# Substitutions in a minibinder for an HK97 gp10 family phage protein

The starting design is an 82-residue minibinder that lays a short strand and two helices against its target, an HK97 gp10 family phage protein. All structures and binding outcomes here come from computation, with nothing measured.

Target: MNDFASELARELQRYANVVEEDMEVAKEKVTDNLLNELKQKSPKSKRTSGRKYANGWRKKKDGDAIIVHNALKPQLTHLLEKGHAKATGGGRVPGKVHIAPAEEKAINEFTELVERAIQ

Starting binder: DEEEEEEEEEEKGGFNKYNPPYFPVLRSSVIRKMIKRIVKYIKENGIFDIKKAVKIGKELLKKEMLEYVEEELKNFKKKDEQ

Predicted complex (target, then binder):
Amino acid sequence: MNDFASELARELQRYANVVEEDMEVAKEKVTDNLLNELKQKSPKSKRTSGRKYANGWRKKKDGDAIIVHNALKPQLTHLLEKGHAKATGGGRVPGKVHIAPAEEKAINEFTELVERAIQ
Amino acid sequence: DEEEEEEEEEEKGGFNKYNPPYFPVLRSSVIRKMIKRIVKYIKENGIFDIKKAVKIGKELLKKEMLEYVEEELKNFKKKDEQ
Repeated sequence: MNDFASELARELQRYANVVEEDMEVAKEKVTDNLLNELKQKSPKSKRTSGRKYANGWRKKKDGDAIIVHNALKPQLTHLLEKGHAKATGGGRVPGKVHIAPAEEKAINEFTELVERAIQ
Repeated sequence: DEEEEEEEEEEKGGFNKYNPPYFPVLRSSVIRKMIKRIVKYIKENGIFDIKKAVKIGKELLKKEMLEYVEEELKNFKKKDEQ
């Protein structure tokens, strides 16, 4: 009886370990793809500051999470994504959506890879 | 021009928080609890053929792991609004 339960638990754990490893691989792949998508879709002005923003996307580990962030111009993310009022008061600079669709693509890709790994 | 205005808004806005998506992890403690429940369920249903039990147990574990991951992703999206 204990041999049956222990053997069953061991087989299930072996399977779970494979899935967990595949999920870590998927996480690395999806975050790499997210970085590339953000770099490609980020607004690029002619000035050096705009090129720094597009090339400023990095990933870093925070515990068991992976964070994708803009290390060079983090302050521009909201302003560029949503648009902003001009500091002079002379109107508005429209946003250029690039983050939300990249995130959605990354989440969808991760979901697909996990579903395949669990199959 | 545009770049100068963006830098001015940057300074005044003070908001530079981009909250990236968090990709869930199947924590060992969560997995162990799933396995415990599944082993208990299989025994309570009188399944003692190890090959049959493993087949059924894997199908149940797949379902629980997938539901966990999908729920974690939905909860992450809701928290982005706060």

The binder's strand runs beside target residues 65 to 68, with binder F23 reaching toward target V30 and F110. Its helices cover a hydrophobic stripe that includes target F4, L8, L12 and Y15, and its acidic N-terminal tail lies near target R47. Each step makes substitutions in the baseline, the best binder so far.

1. Say we engineer V to S at position 25 and K to I at position 58. Gain, loss, or no real change in binding? Prediction: a gain. In the loop after the strand, valine only rests against target D64. Serine adds hydrogen bonds to target E24, K27 and the D64 backbone, which plausibly suits this polar patch. I58 keeps lysine's contact with target Y15. Both substitutions carry forward.

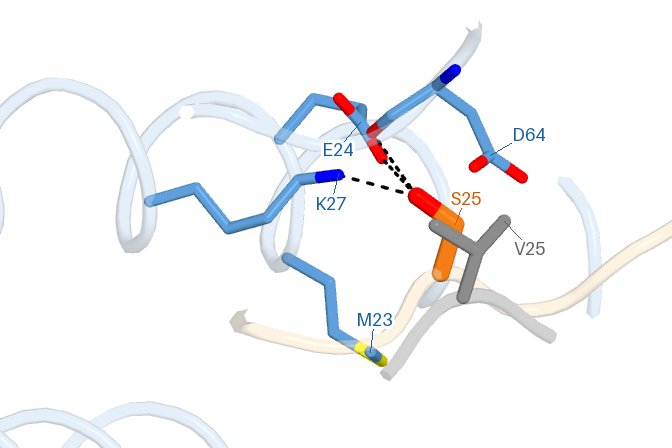
V to S at position 25 near target E24, K27 and D64, with the old side chain gray, the new one orange and target residues blue. Here and below, any dashes link polar atoms that lie close in one sampled model; the description keeps to bonds found in a majority of the models.

2. Is the variant with N to S at position 16, P to I at 20, L to P at 26 and F to Y at 48 an improvement? Prediction: no, it's on par. I20 touches more of the target strand, but P26 gives up target V19 and E20, and S16 leaves target H78. These changes may offset one another.

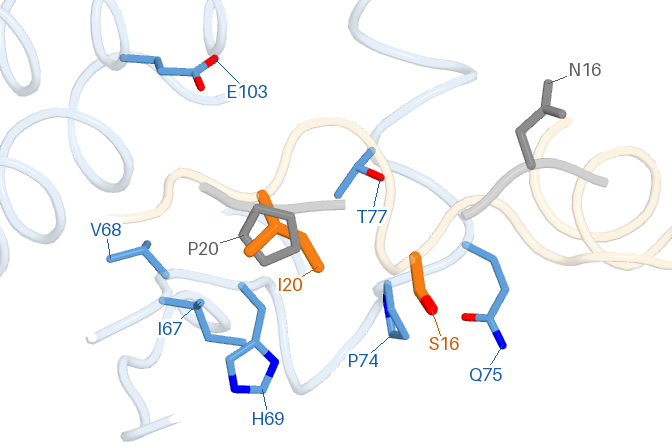
P to I at position 20 and N to S at 16, with target I67, V68, H69 and P74.

3. Do N to T at position 19 and K to M at 43 weaken or strengthen the association? Prediction: neither. Methionine extends the first helix's reach from target F4 to target M1 and A5, while binder I42 loses that phenylalanine. T19 finds no lasting partner.

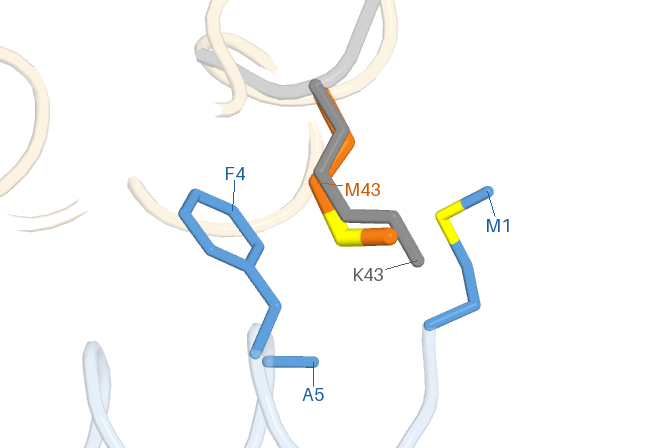
K to M at position 43, with target M1, F4 and A5.

4. Should we expect P to V at position 20, P to A at 21, I to P at 50 and L to R at 66 to change binding? Prediction: yes, for the better. The binder shifts, and V20 and A21 both form backbone hydrogen bonds with target V68. Proline lacks an amide hydrogen, so replacing it probably helps the strands pair. V20 also nestles against target W57 and I99, while R66 gains a salt bridge to target E115 and P50 sheds most of isoleucine's contacts. All four join the baseline.

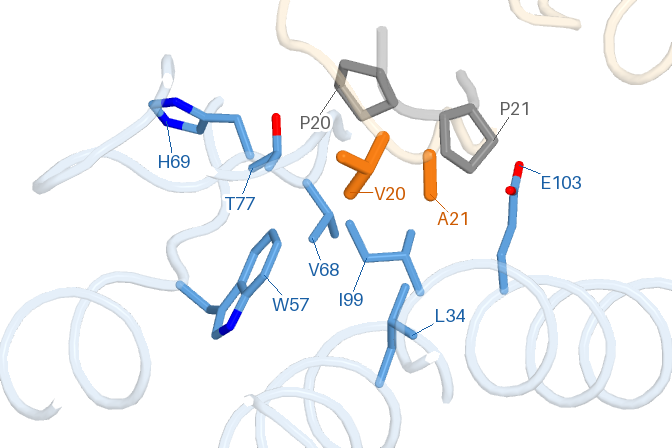
P to V at position 20 and P to A at 21, with target W57, V68 and I99.

5. What is the verdict on E to R at position 5, E to A at 6, Y to M at 18 and F to Y at 48: help, hindrance or neither? Prediction: neither, really. The tail picks up target V93 and L80, while M18 loses tyrosine's hold on target P74 and Q75. Either ring at 48 meets target F4.

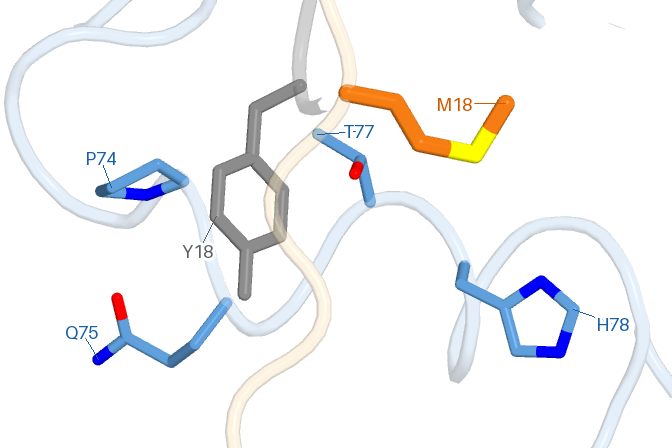
Y to M at position 18, with target P74, Q75, T77 and H78.

6. Suppose we make K to M at position 43 and F to K at 48. Gain, loss, or no real change? Prediction: no real change. M43 still meets target F4, which K48 only grazes, suggesting that the ring at 48 is dispensable.

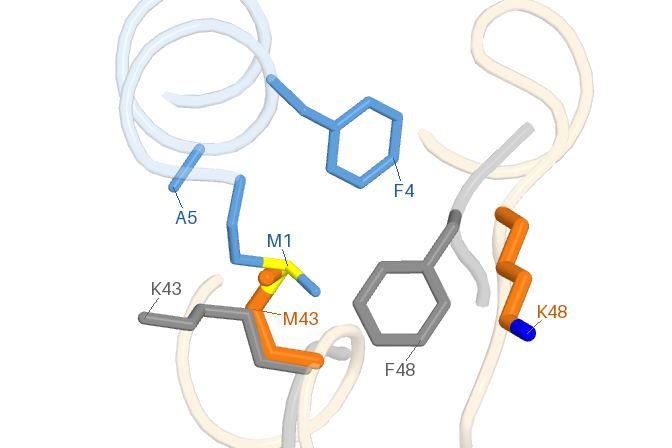
K to M at position 43 and F to K at 48, with target M1, F4 and A5.

7. Do E to Y at position 9 and L to D at 73 improve on the baseline? Prediction: no, they set it back. Y9 merely brushes target P74 and Q75. On the second helix, aspartate puts a charge where leucine lightly touches target I107, F110 and T111, probably a poor match for that largely nonpolar surface. Binder F23 also loses target I107.

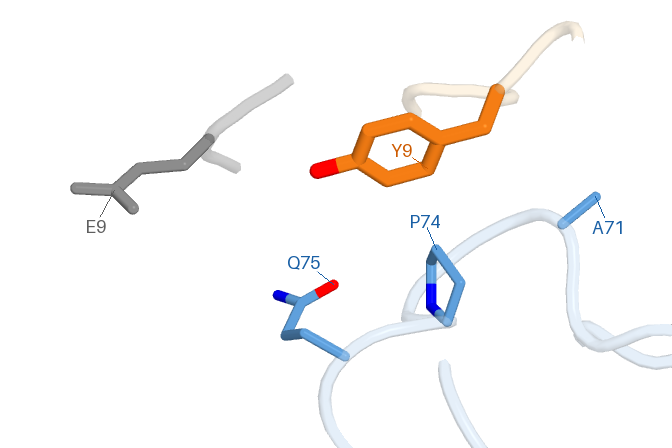
E to Y at position 9 near target P74 and Q75, with the old binder overlaid on the new pose.

8. Do E to D at position 3, V to I at 20, A to D at 21 and K to Y at 62 weaken or strengthen the association? Prediction: they weaken it greatly. The binder moves, and although I20 retains its backbone hydrogen bond to target V68, D21 does not. Aspartate is a poor strand former, which may contribute. D3 also loses a salt bridge to target R51, and Y62 leaves target Y15.

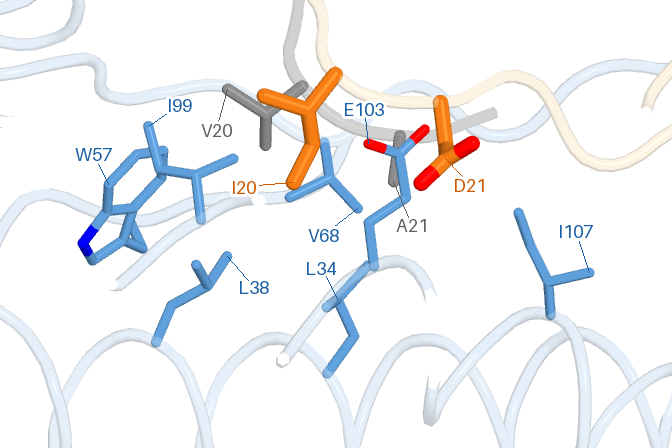
V to I at position 20 and A to D at 21, with target L34, W57, V68 and I99.

9. Will N to Y at position 19, V to L at 20, V to A at 39 and L to F at 73 leave binding intact or change it? Prediction: change it, for the worse. In a shifted pose, L20 loses target W57, I99 and the backbone bond to V68. Small A39 gives up most of valine's packing against target A5, L8 and A9. New contacts from the two aromatic rings apparently cannot compensate.

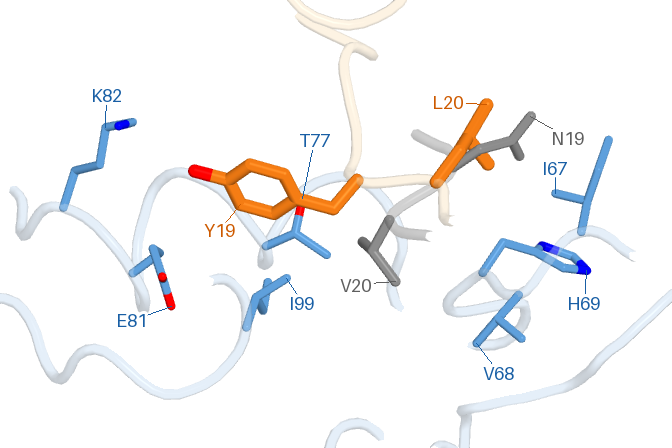
N to Y at position 19 and V to L at 20, with target I67, H69, T77 and I99.

10. Are E to K at position 6, Y to N at 18, F to Y at 48 and M to I at 65 a help or a hindrance? Prediction: neither. N18 still reaches target P74, and I65 keeps target V19 and I118 while losing Y15. Enough packing seems to survive.

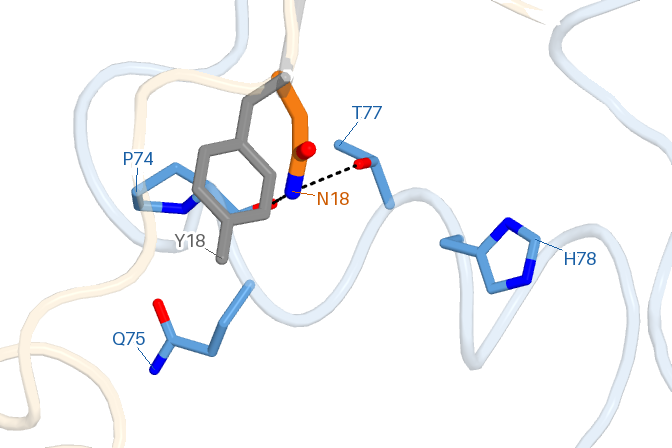
Y to N at position 18, with target P74 and Q75.

11. Say we introduce N to T at position 19, R to S at 27, S to K at 28 and D to Q at 80. Gain, loss, or no real change? Prediction: a gain. The contacts do not explain it: T19 meets target I67 just as asparagine does, S27 skims target D64, and neither K28 nor Q80 has a consistent partner. All four carry forward.

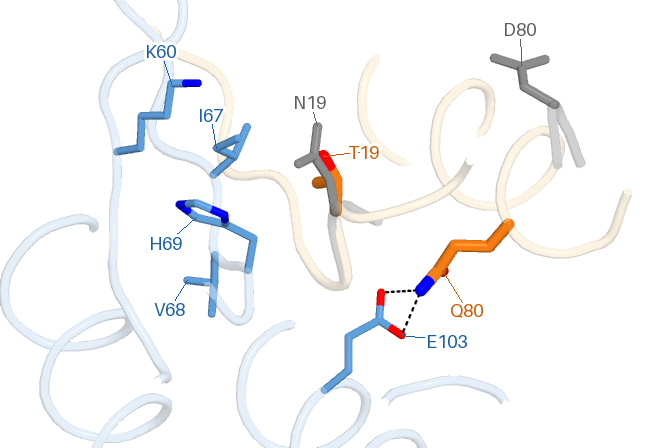
N to T at position 19 and D to Q at 80, with target I67 and E103.

12. Is the variant with R to S at position 37 and K to M at 43 an improvement? Prediction: no, it's level with the baseline. Position 37 stays off the interface. Methionine again adds target M1 and A5 while binder I42 loses target F4, an apparently even trade.

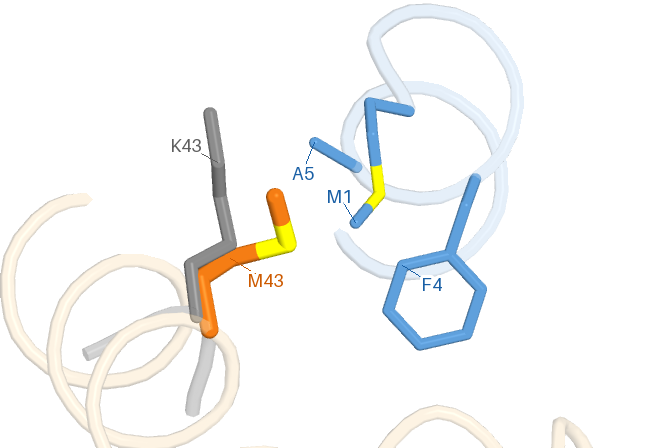
K to M at position 43, beside target M1, F4 and A5.

13. Do I to W at position 35 and I to Y at 58 weaken or strengthen the association? Prediction: they weaken it. Tryptophan trades target A9 and Q13 for L8, and neighboring binder I38 loses target L12. Y58 adds a hydrogen bond to target E11, but the two bulky rings may disturb the fit between the helices.

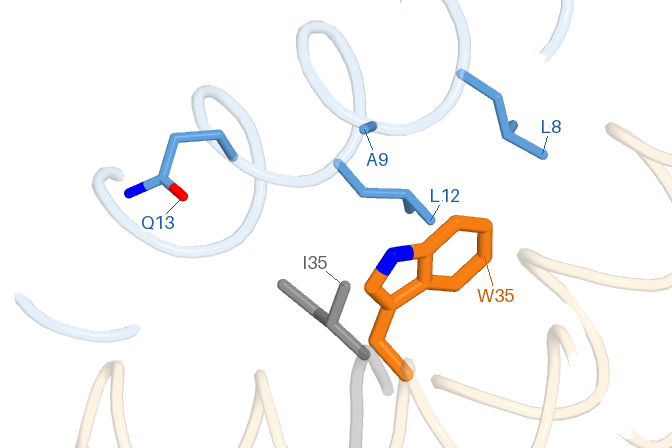
I to W at position 35, with target L8, A9, L12 and Q13.

14. Should we expect E to Q at position 2, E to R at 10, F to Q at 23 and S to F at 25 to change binding? Prediction: yes, much for the worse. Phenylalanine at 23 fills a pocket lined by target V30, L34, A106, I107 and F110. Polar glutamine abandons it, along with a backbone bond to target I66. F25 reaches target F110 and V114 but forfeits serine's hydrogen bonds, and the binder shifts. These losses likely outweigh R10's new bonds to target H84 and A85.

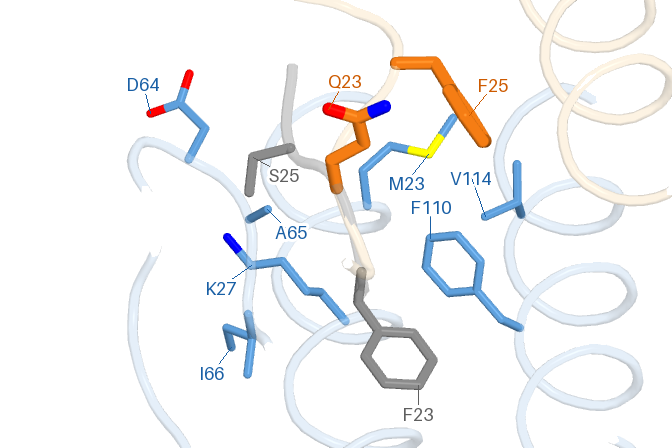
F to Q at position 23 and S to F at 25, with target K27, D64, A65 and F110.

15. What about D to E at position 1, V to I at 20, F to I at 23 and L to P at 26: help, hindrance or neither? Prediction: neither. I20 preserves valine's contacts. I23 reaches less of the pocket but keeps target K27, T31, F110 and the backbone bond to I66, so a smaller hydrophobic side chain appears sufficient.

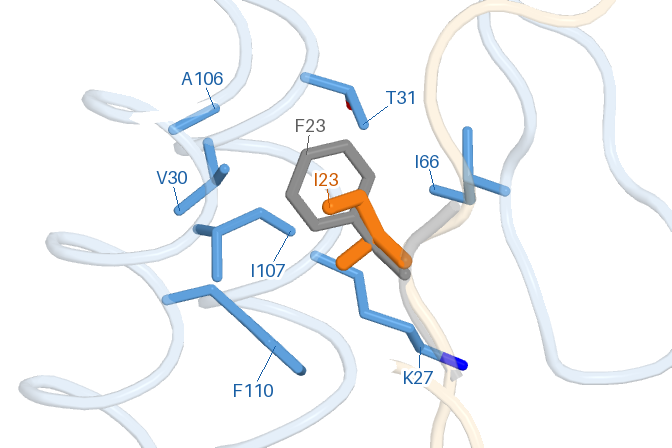
F to I at position 23, with target K27, T31, I66 and F110.

16. Suppose we make P to V at position 24, S to P at 25, S to A at 27 and K to F at 62. Gain, loss, or no real change? Prediction: a large loss. V24 leaves target F110, and P25 loses serine's hydrogen bonds. As the binder shifts, V20 and F23 lose some packing too. F62 retains lysine's partners, making the altered loop the likelier cause.

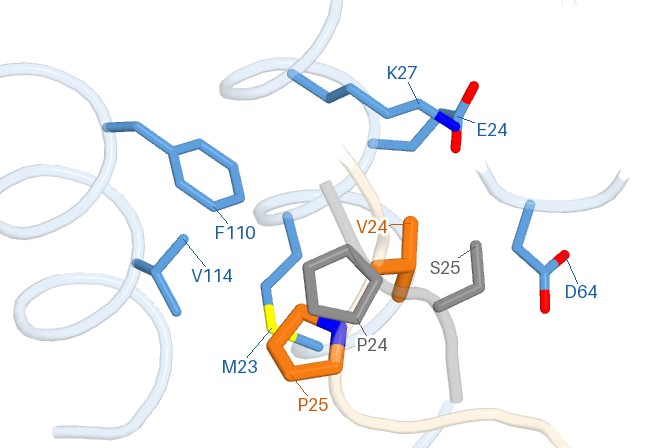
P to V at position 24 and S to P at 25 near target M23, D64 and F110, with the old binder overlaid on the new pose.

The best design is the one from step 11, which also carries the substitutions of steps 1 and 4. It is predicted to bind far better than the start, with a confidently modelled interface.

Final binder: DEEEEEEEEEEKGGFNKYTVAYFPSLSKSVIRKMIKRIVKYIKENGIFDPKKAVKIGIELLKKEMREYVEEELKNFKKKQEQ

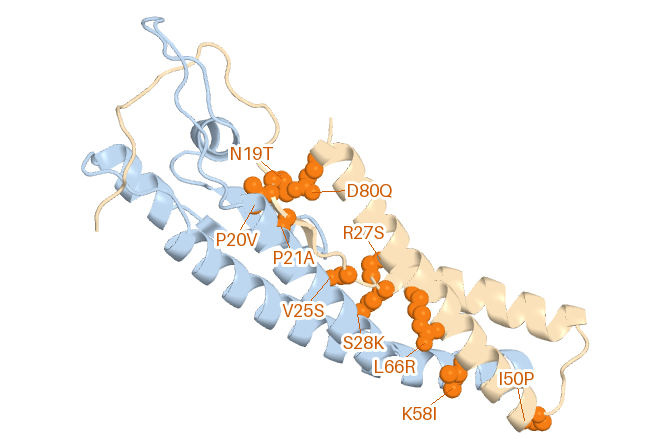
The final complex, with the target pale blue, the binder pale orange and side chains that differ from the start as orange spheres.

The predictions favor a binder strand that pairs with target I66 and V68, with valine or isoleucine at position 20, alanine at 21 and a hydrophobic phenylalanine or isoleucine at 23. Just beyond it, they favor proline at 24 and a small, hydrogen-bonding serine at 25. On the helices, aliphatic side chains such as I35, V39 and L73 suit the target's nonpolar surfaces, while positions 18, 43 and 48 tolerate variety.

Because substitutions come in groups, each one's role is an inference. The predictions nevertheless argue against aspartate at 21 or 73, a polar residue at 23, phenylalanine or proline at 25, leucine at 20 combined with alanine at 39, and bulky rings at 35 and 58 together.